Side-chain swaps in an antibody Fv against an Entamoeba Myb-like protein

The target is a Myb-like domain-containing protein from Entamoeba: MSAFTKWTTSELLVLFEAIQYCQRTNQDDWEYVSDLVKRTMSETGMTMNEKYNKYGCASQYNEFEIQYRELATDKSIVDFAVNFLREKRVAELEKEIREREAHINELKSHLA

The starting Fv, numbered sequentially along each chain: VH: QVQLQESGPGLVKPSETLSLTCTVSGFSVRNRSLHWVRQAPGKGLEWLGVISSSGNAYYNTPFTSRLTISVDTSKNQFSLKLSSVTAADTAVYYCARDTLPSVDHWGQGTLVTVSS VL: EIVLTQSPDFQSVTPKEKVTITCRASQSVGYNLHWYQQKPDQSPKLLIKHALQLVSGIPSRFSGSGSGTDFTLTINSLEAEDAATYYCQQYNNDPLTFGQGTKLEIK

Predicted starting complex, target first:
């Protein structure tokens, strides 16, 4: 069991985009990654959580690499993660939209 | 390639200040965190502290009053100062870079003996 | 502070045997635990990161398992070069802490 609460797809995407930015600017410091994540969470109105500290960020990076290293093949795990998580998030939103539309249509069927 | 090398006096008198330098190559001190770890002869590893790329230092609790970790960007070096040393501070001192996203990189270590 | 207790402190082993070293944390660290190998007069070398992941370049006879408070390092078929001291290290909370070490010697 992780010592931290699970990260959502959105939270992981914020994390890996922060890591990607840091790699592109040659800034490889987990405290700096954590500061970017915390700033993004604050600016988007999400609740601050201790899991966004440097150790939580490093933990999530390591868990992702362990789970997806083989699927990423010889690509950068960070570049793979950003693309993968974007696609996953779009799929989640599309499913949510379909479920909401189905519920609305069910309610409409009772109005006739 | 990433390399770290500790240097400093091998012998320090009790009550004086132990001063060490970690000279790094293959990365900039401005962009990385660095840890200091020590190992007394025949004993295990003890984490001393870390300095972040922004210059914030965090120390293990027993050392908060005696330990300073700093960075010199012009020399691409990290430094450690431990004041008021005793024989209990005799150890091999290591500097080490964080393990992510690269492979763990430790210096070779330097023995510091505290003796009269 | 999270205390890591390793077992055994010392083990004399025969080549080709399976070796198991345990690490118990005083509170949950999730998977935030590393394993290091240290040979005499050398700096520590990372073997297993994040409890489970074999580091590139480390022989496949090494593996890690566990989560939470109970962790295991396994050497499936011991080789003479594996004689060393092994440390677990948690990175869940400051201060970072190490286990006391497990020394393996060849019989």
């Amino acid at each position: 069991m992780s010592a931290f609460t699970k990260w959502t797809t959105s939270e992981l995407l914020v994390l890996f985009e922060a890591i990607q930015y840091c790699q592109r600017t040659n800034q490889d410091d987990w405290e700096y990654v954590s500061d970017l994540v915390k700033r993004t969470m604050s600016e988007t109105g999400m609740t601050m959580n201790e899991k966004y500290n440097k150790y939580g960020c490093a933990s999530q990076y390591n868990e992702f690499e362990i789970q997806y290293r083989e699927l990423a093949t010889d690509k950068s795990i960070v570049d793979f993660a950003v693309n993968f998580l974007r696609e996953k998030r779009v799929a989640e939103l599309e499913k949510e939209i379909r479920e909401r539309e189905a519920h609305i249509n069910e309610l409409k069927s009772h109005l006739a | 390639q990433v390399q770290l090398q500790e240097s400093g006096p091998g012998l320090v008198k009790p009550s004086e200040t132990l001063s060490l330098t970690c000279t790094v190559s293959g990365f900039s001190v401005r962009n990385r965190s660095l840890h200091w770890v020590r190992q007394a002869p025949g004993k295990g590893l003890e984490w001393l502290g870390v300095i972040s790329s922004s210059g914030n230092a965090y120390y293990n609790t027993p050392f908060t009053s005696r330990l300073t970790i700093s960075v010199d960007t012009s020399k691409n070096q990290f430094s450690l100062k431990l004041s008021s040393v005793t024989a209990a501070d005799t150890a091999v001192y290591y500097c080490a870079r964080d393990t992510l996203p690269s492979v763990d990189h430790w210096g070779q270590g330097t023995l510091v003996t505290v003796s009269s | 502070e999270i205390v890591l207790t390793q077992s055994p402190d010392f083990q004399s082993v025969t080549p080709k045997e399976k070796v198991t070293i345990t690490c118990r944390a005083s509170q949950s660290v999730g998977y935030n635990l590393h394993w290091y190998q240290q040979k005499p007069d050398q700096s520590p070398k990372l073997l297993i990161k994040h409890a489970l992941q074999l580091v590139s370049g480390i022989p496949s006879r090494f593996s890690g398992s566990g989560s939470g408070t109970d962790f295991t390092l396994t050497i499936n078929s011991l080789e003479a070069e594996d004689a060393a001291t092994y440390y677990c290290q948690q990175y869940n909370n400051d201060p970072l802490t190490f286990g006391q070490g497990t020394k393996l010697e060849i019989k």

Every structure and change in binding here is computed, not measured.

With histidine in place of light-chain Asn32, the binder is predicted to hold the target far more loosely than its parent, the starting design. In CDR-L1, Asn32 hydrogen-bonds to target Ser59. The bulkier ring may not fit there, but the mutant yields no reliable pose to inspect.

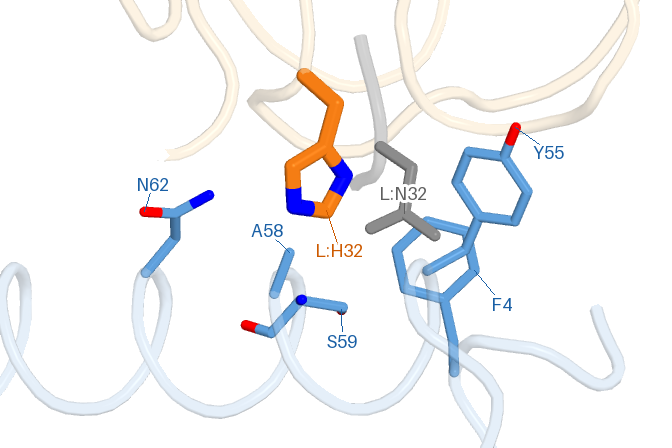
Histidine (orange) in place of light-chain Asn32 (gray), with target residues including Ser59 and Asn62 in blue. Here and below, any dashes link polar atoms that lie close in one sampled model; the text follows the consensus of the predictions, so the two can differ.

The mutant with glutamate in place of heavy-chain Asp98 has a tighter predicted grip and becomes the parent. Either side chain at this CDR-H3 position only grazes the target, but the pose shifts. Heavy-chain Leu100 now meets target Asp28 and Asp29, and light-chain Tyr31 meets target Ile66, while light-chain His50 leaves target Ser59 and Glu63. The extra methylene probably helps indirectly.

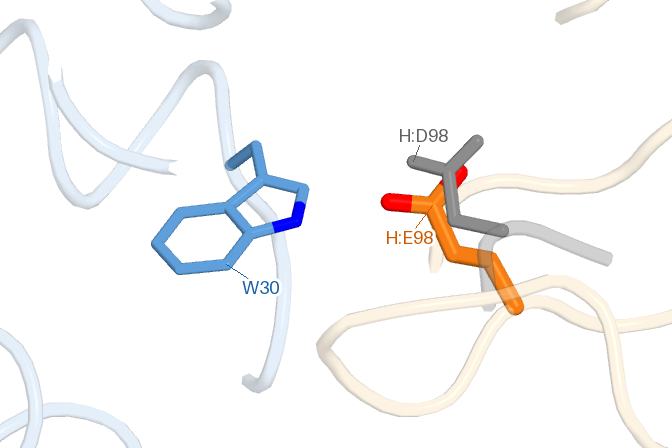
Glutamate in place of heavy-chain Asp98, with target Trp30.

The sequence carrying proline in place of heavy-chain Ser53 and serine in place of light-chain Leu52 is expected to bind far more loosely, and has no trustworthy pose. Ser53 hydrogen-bonds to target Gln27 and Asp29, the latter also through its backbone, while Leu52 rests on target Ile66. Proline lacks both hydroxyl and backbone NH, and serine offers little nonpolar surface, so either swap could be responsible.

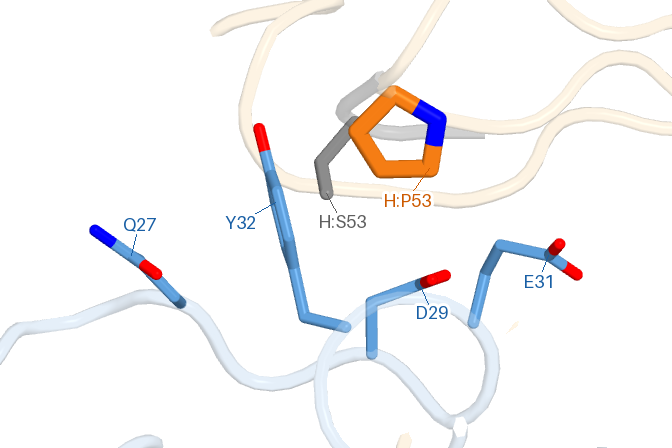
Proline in place of heavy-chain Ser53, with target Gln27, Asp29, Glu31 and Tyr32.

With arginine in place of heavy-chain Ser54, the modelled hold is about as tight as the parent's, and serine stays. This CDR-H2 serine only brushes target Asp35, whereas arginine forms a salt bridge with it and lies against target Glu31 and Tyr32. Heavy-chain Ser53 loses its hydrogen bond to target Gln27, perhaps offsetting the gain.

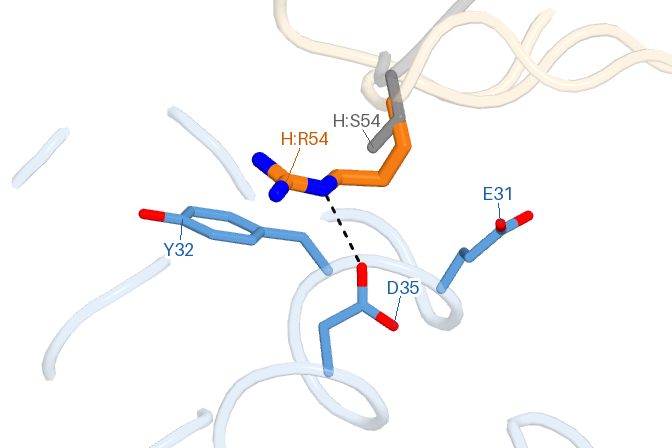
Arginine in place of heavy-chain Ser54, with target Glu31, Tyr32 and Asp35.

The mutant with serine in place of heavy-chain Thr99 and phenylalanine in place of heavy-chain Leu100 is predicted to grip more tightly, and both swaps carry forward. Position 99 makes little contact either way. Phe100 keeps leucine's contacts with target Asp28, Asp29 and Trp30, adds Ile19, Cys22, Gln23, Val33 and Tyr61, and bonds to Asp28 through its backbone. Filling this largely nonpolar pocket plausibly outweighs some lost contacts with target Asn26, though neither swap is tested alone.

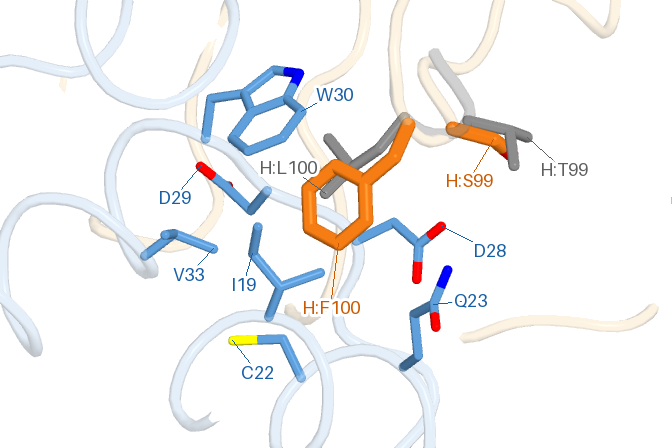
Serine and phenylalanine in place of heavy-chain Thr99 and Leu100, with target residues including Ile19, Trp30 and Val33.

The sequence containing arginine in place of light-chain Tyr91 is computed to bind far more loosely than the new parent. This CDR-L3 tyrosine nestles against target Trp30, Tyr55 and Ala58. A flexible, charged side chain probably suits that hydrophobic patch poorly, although no dependable pose emerges to confirm it.

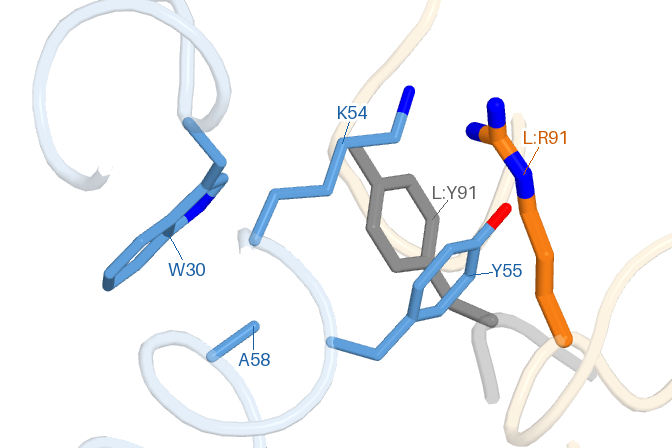
Arginine in place of light-chain Tyr91, with target Trp30, Lys54, Tyr55 and Ala58.

With isoleucine in place of light-chain Lys49 and leucine in place of light-chain Tyr91, the predicted hold is far looser. Isoleucine cannot make the framework lysine's salt bridge to target Glu65, and leucine reaches only target Tyr55. Heavy-chain Arg32 also loses its salt bridge to target Asp28. The costs of lost charge pairing and lost packing cannot be separated here.

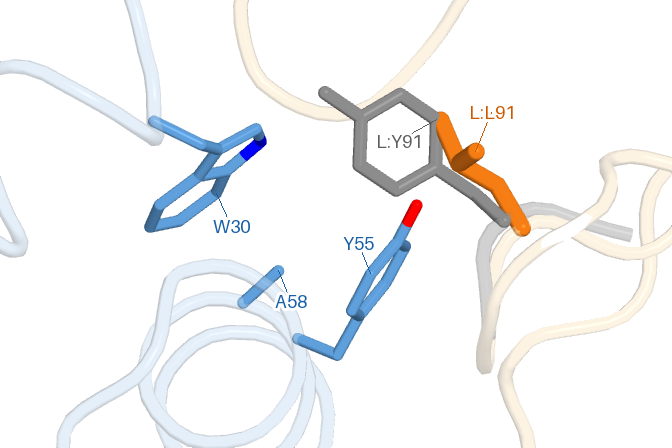
Leucine in place of light-chain Tyr91, with target Trp30, Tyr55 and Ala58.

The mutant with asparagine in place of heavy-chain Arg32 and arginine in place of heavy-chain Ser54 is expected to grip less tightly. In CDR-H1, Arg32 pairs with target Asp28 and hydrogen-bonds to target Asn26; the short, neutral asparagine does neither. Arg54 again bridges to target Asp35. Since that swap alone made little difference earlier, losing Arg32 is the likelier cause.

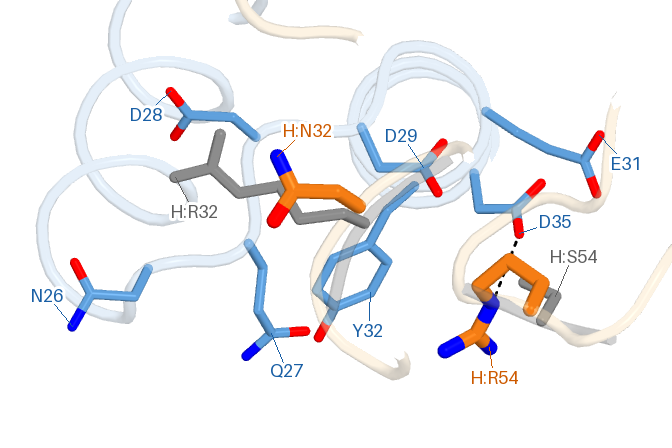
Asparagine and arginine in place of heavy-chain Arg32 and Ser54, with target residues including Asn26, Asp28 and Asp35.

The sequence carrying isoleucine in place of heavy-chain Phe100 and methionine in place of light-chain Tyr91 binds far more loosely in the prediction. Isoleucine keeps target Asp28, Asp29 and Trp30 but misses the rest of the pocket, and methionine only skims target Tyr55. Both are hydrophobic, which suggests that ring size and shape matter at one or both sites.

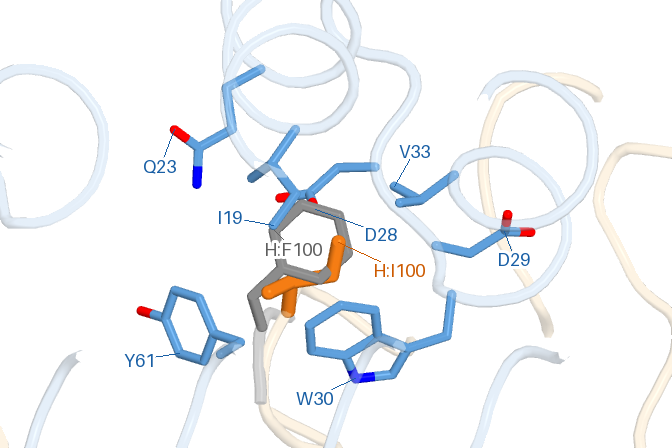
Isoleucine in place of heavy-chain Phe100, with target residues including Ile19, Trp30 and Tyr61.

With arginine in place of heavy-chain Ser54, now alone on the Phe100 parent, the computed hold is about as tight as before. Arginine lies against target Glu31 and Tyr32, this time without the Asp35 salt bridge. The added contact may only repay the cost of ordering a long side chain, and the swap is not kept.

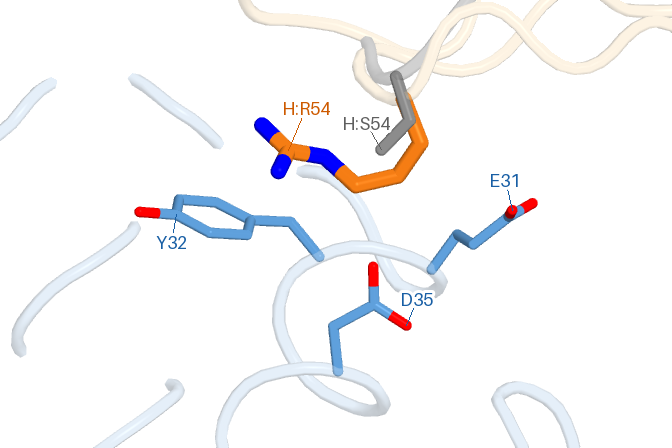
Arginine in place of heavy-chain Ser54, with target Glu31, Tyr32 and Asp35.

The mutant with isoleucine in place of light-chain Asp94 has a far weaker predicted grip. Isoleucine still touches target Tyr55 but cannot hydrogen-bond to it as aspartate does. The pose shifts, and heavy-chain hydrogen bonds to target Asn26, Asp29 and Glu31 are among the losses. This polar CDR-L3 contact may help align the whole interface.

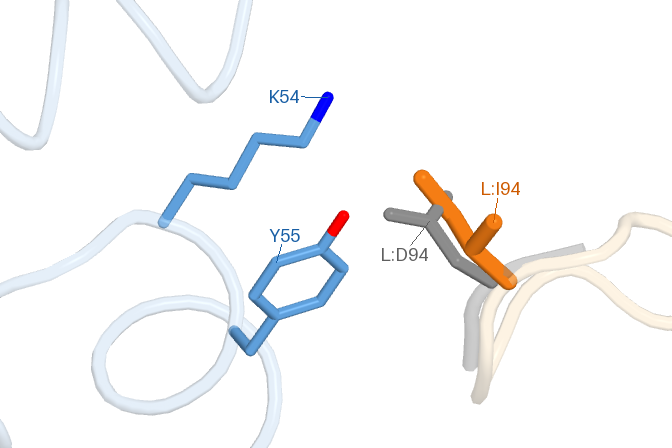
Isoleucine in place of light-chain Asp94, with target Lys54 and Tyr55 and the parent overlaid on the new pose.

The sequence containing leucine in place of light-chain His50 and phenylalanine in place of light-chain Asn92 is modelled to bind far more loosely. In CDR-L2, His50 hydrogen-bonds to target Asn62 and lies against it, Glu65 and Ile66; leucine retains only the Asn62 packing. Phe92 reaches target Ala3. Since Asn92 had little contact to lose, suspicion falls on the loss of histidine.

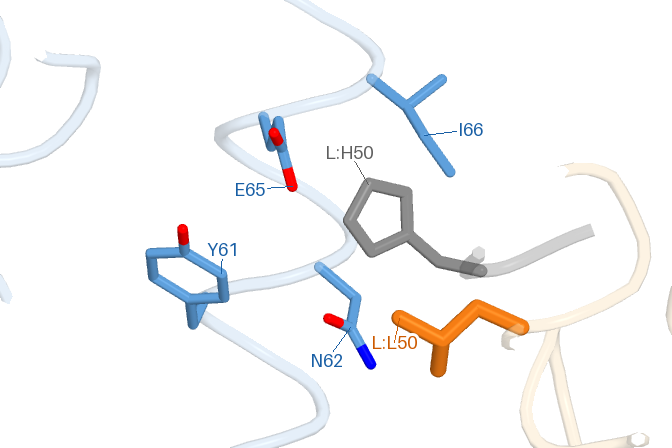
Leucine in place of light-chain His50, with target Tyr61, Asn62, Glu65 and Ile66.

With only phenylalanine in place of light-chain Asn92, the binder is predicted to hold about as tightly as the parent, which is retained. The ring meets target Ala3 and Phe4, while heavy-chain Phe100 loses its backbone bond to target Asp28. This tolerance points to the His50 swap as the main cost in the previous mutant.

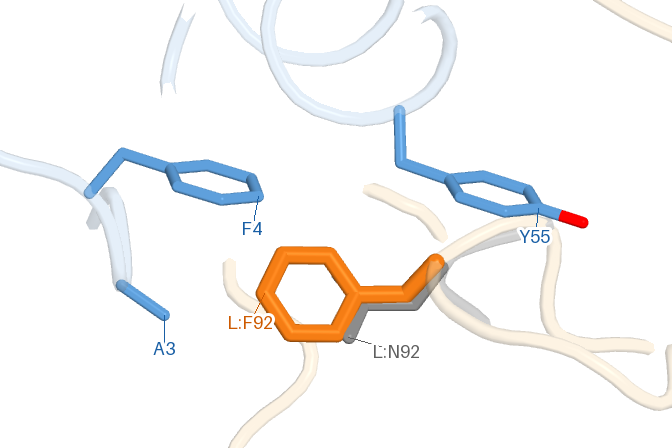
Phenylalanine in place of light-chain Asn92, with target Ala3, Phe4 and Tyr55.

The mutant with leucine in place of heavy-chain Pro101 and asparagine in place of light-chain Tyr31 is expected to grip far less tightly. Pro101 touches target Tyr61 and makes a backbone hydrogen bond to target Trp30; leucine instead leans on Trp30, Tyr55 and Ala58. Light-chain position 31 trades target Ile66 for Asn62. A less rigid CDR-H3, lost aromatic packing or both could explain the result.

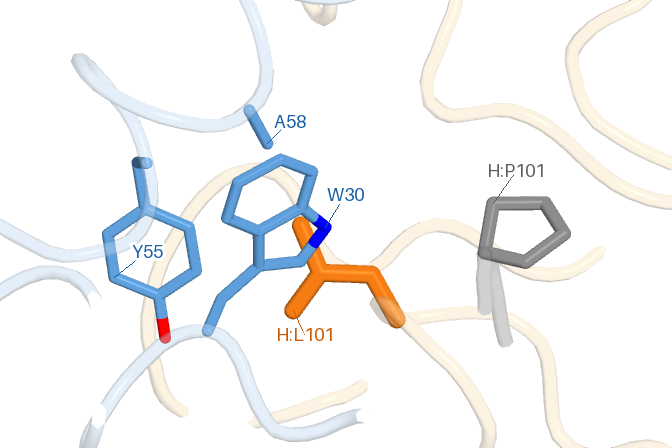
Leucine in place of heavy-chain Pro101, with target Trp30, Tyr55 and Ala58 and the parent overlaid on the new pose.

The sequence carrying tyrosine in place of heavy-chain Pro101 is predicted to bind far more loosely. Tyrosine contacts target Trp30, Lys54, Tyr55 and Ala58 and bonds to the Lys54 backbone. However, the hydrogen bond to Trp30 disappears, as do some heavy-chain contacts with target Asp29 and Glu31. Compact, rigid proline probably maintains a fit that larger residues disturb.

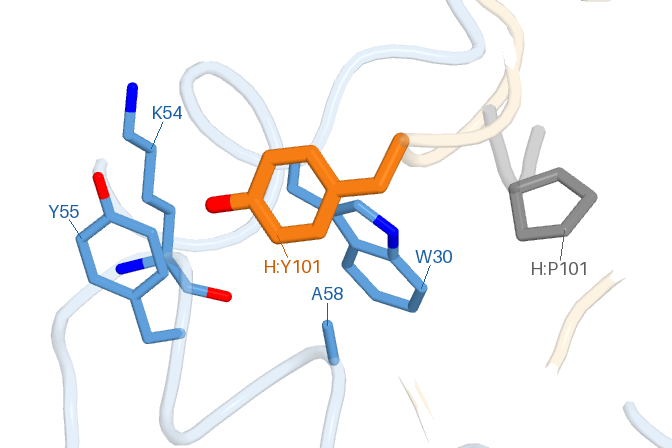
Tyrosine in place of heavy-chain Pro101, with target Trp30, Lys54, Tyr55 and Ala58 and the parent overlaid on the new pose.

The best design carries heavy-chain Glu98, Ser99 and Phe100, and is predicted to bind far more tightly than the start: VH: QVQLQESGPGLVKPSETLSLTCTVSGFSVRNRSLHWVRQAPGKGLEWLGVISSSGNAYYNTPFTSRLTISVDTSKNQFSLKLSSVTAADTAVYYCARESFPSVDHWGQGTLVTVSS VL: EIVLTQSPDFQSVTPKEKVTITCRASQSVGYNLHWYQQKPDQSPKLLIKHALQLVSGIPSRFSGSGSGTDFTLTINSLEAEDAATYYCQQYNNDPLTFGQGTKLEIK

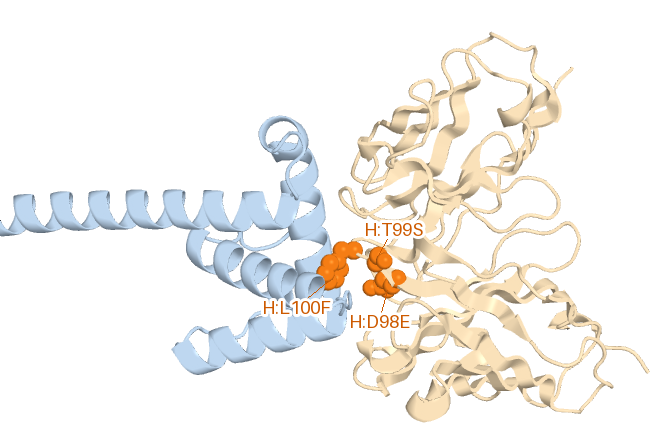
The final complex, with the target pale blue, the binder pale orange and side chains that differ from the start as orange spheres.

Against this target, the predictions favor an aromatic ring at heavy-chain position 100, filling the pocket around target Ile19, Trp30, Val33 and Tyr61, in a loop that also carries Glu98, Ser99 and Pro101. The target's acidic Asp28, Asp29 and Glu31 are best met by a positive charge at heavy-chain Arg32 and by hydrogen-bond donors such as heavy-chain Ser33, Ser52 and Ser53.

On the light chain, they favor aromatic Tyr91 against target Trp30, Tyr55 and Ala58, with polar partners around it: Asp94 for target Tyr55, Asn32 for target Ser59, probably His50 for target Asn62, and possibly Lys49 for target Glu65. They argue against replacing the central rings with charged or aliphatic side chains, trading those polar partners for hydrophobic ones, or adding bulk at light-chain 32 or heavy-chain 101. Extra contacts from heavy-chain 54 or light-chain 92 bring no predicted gain.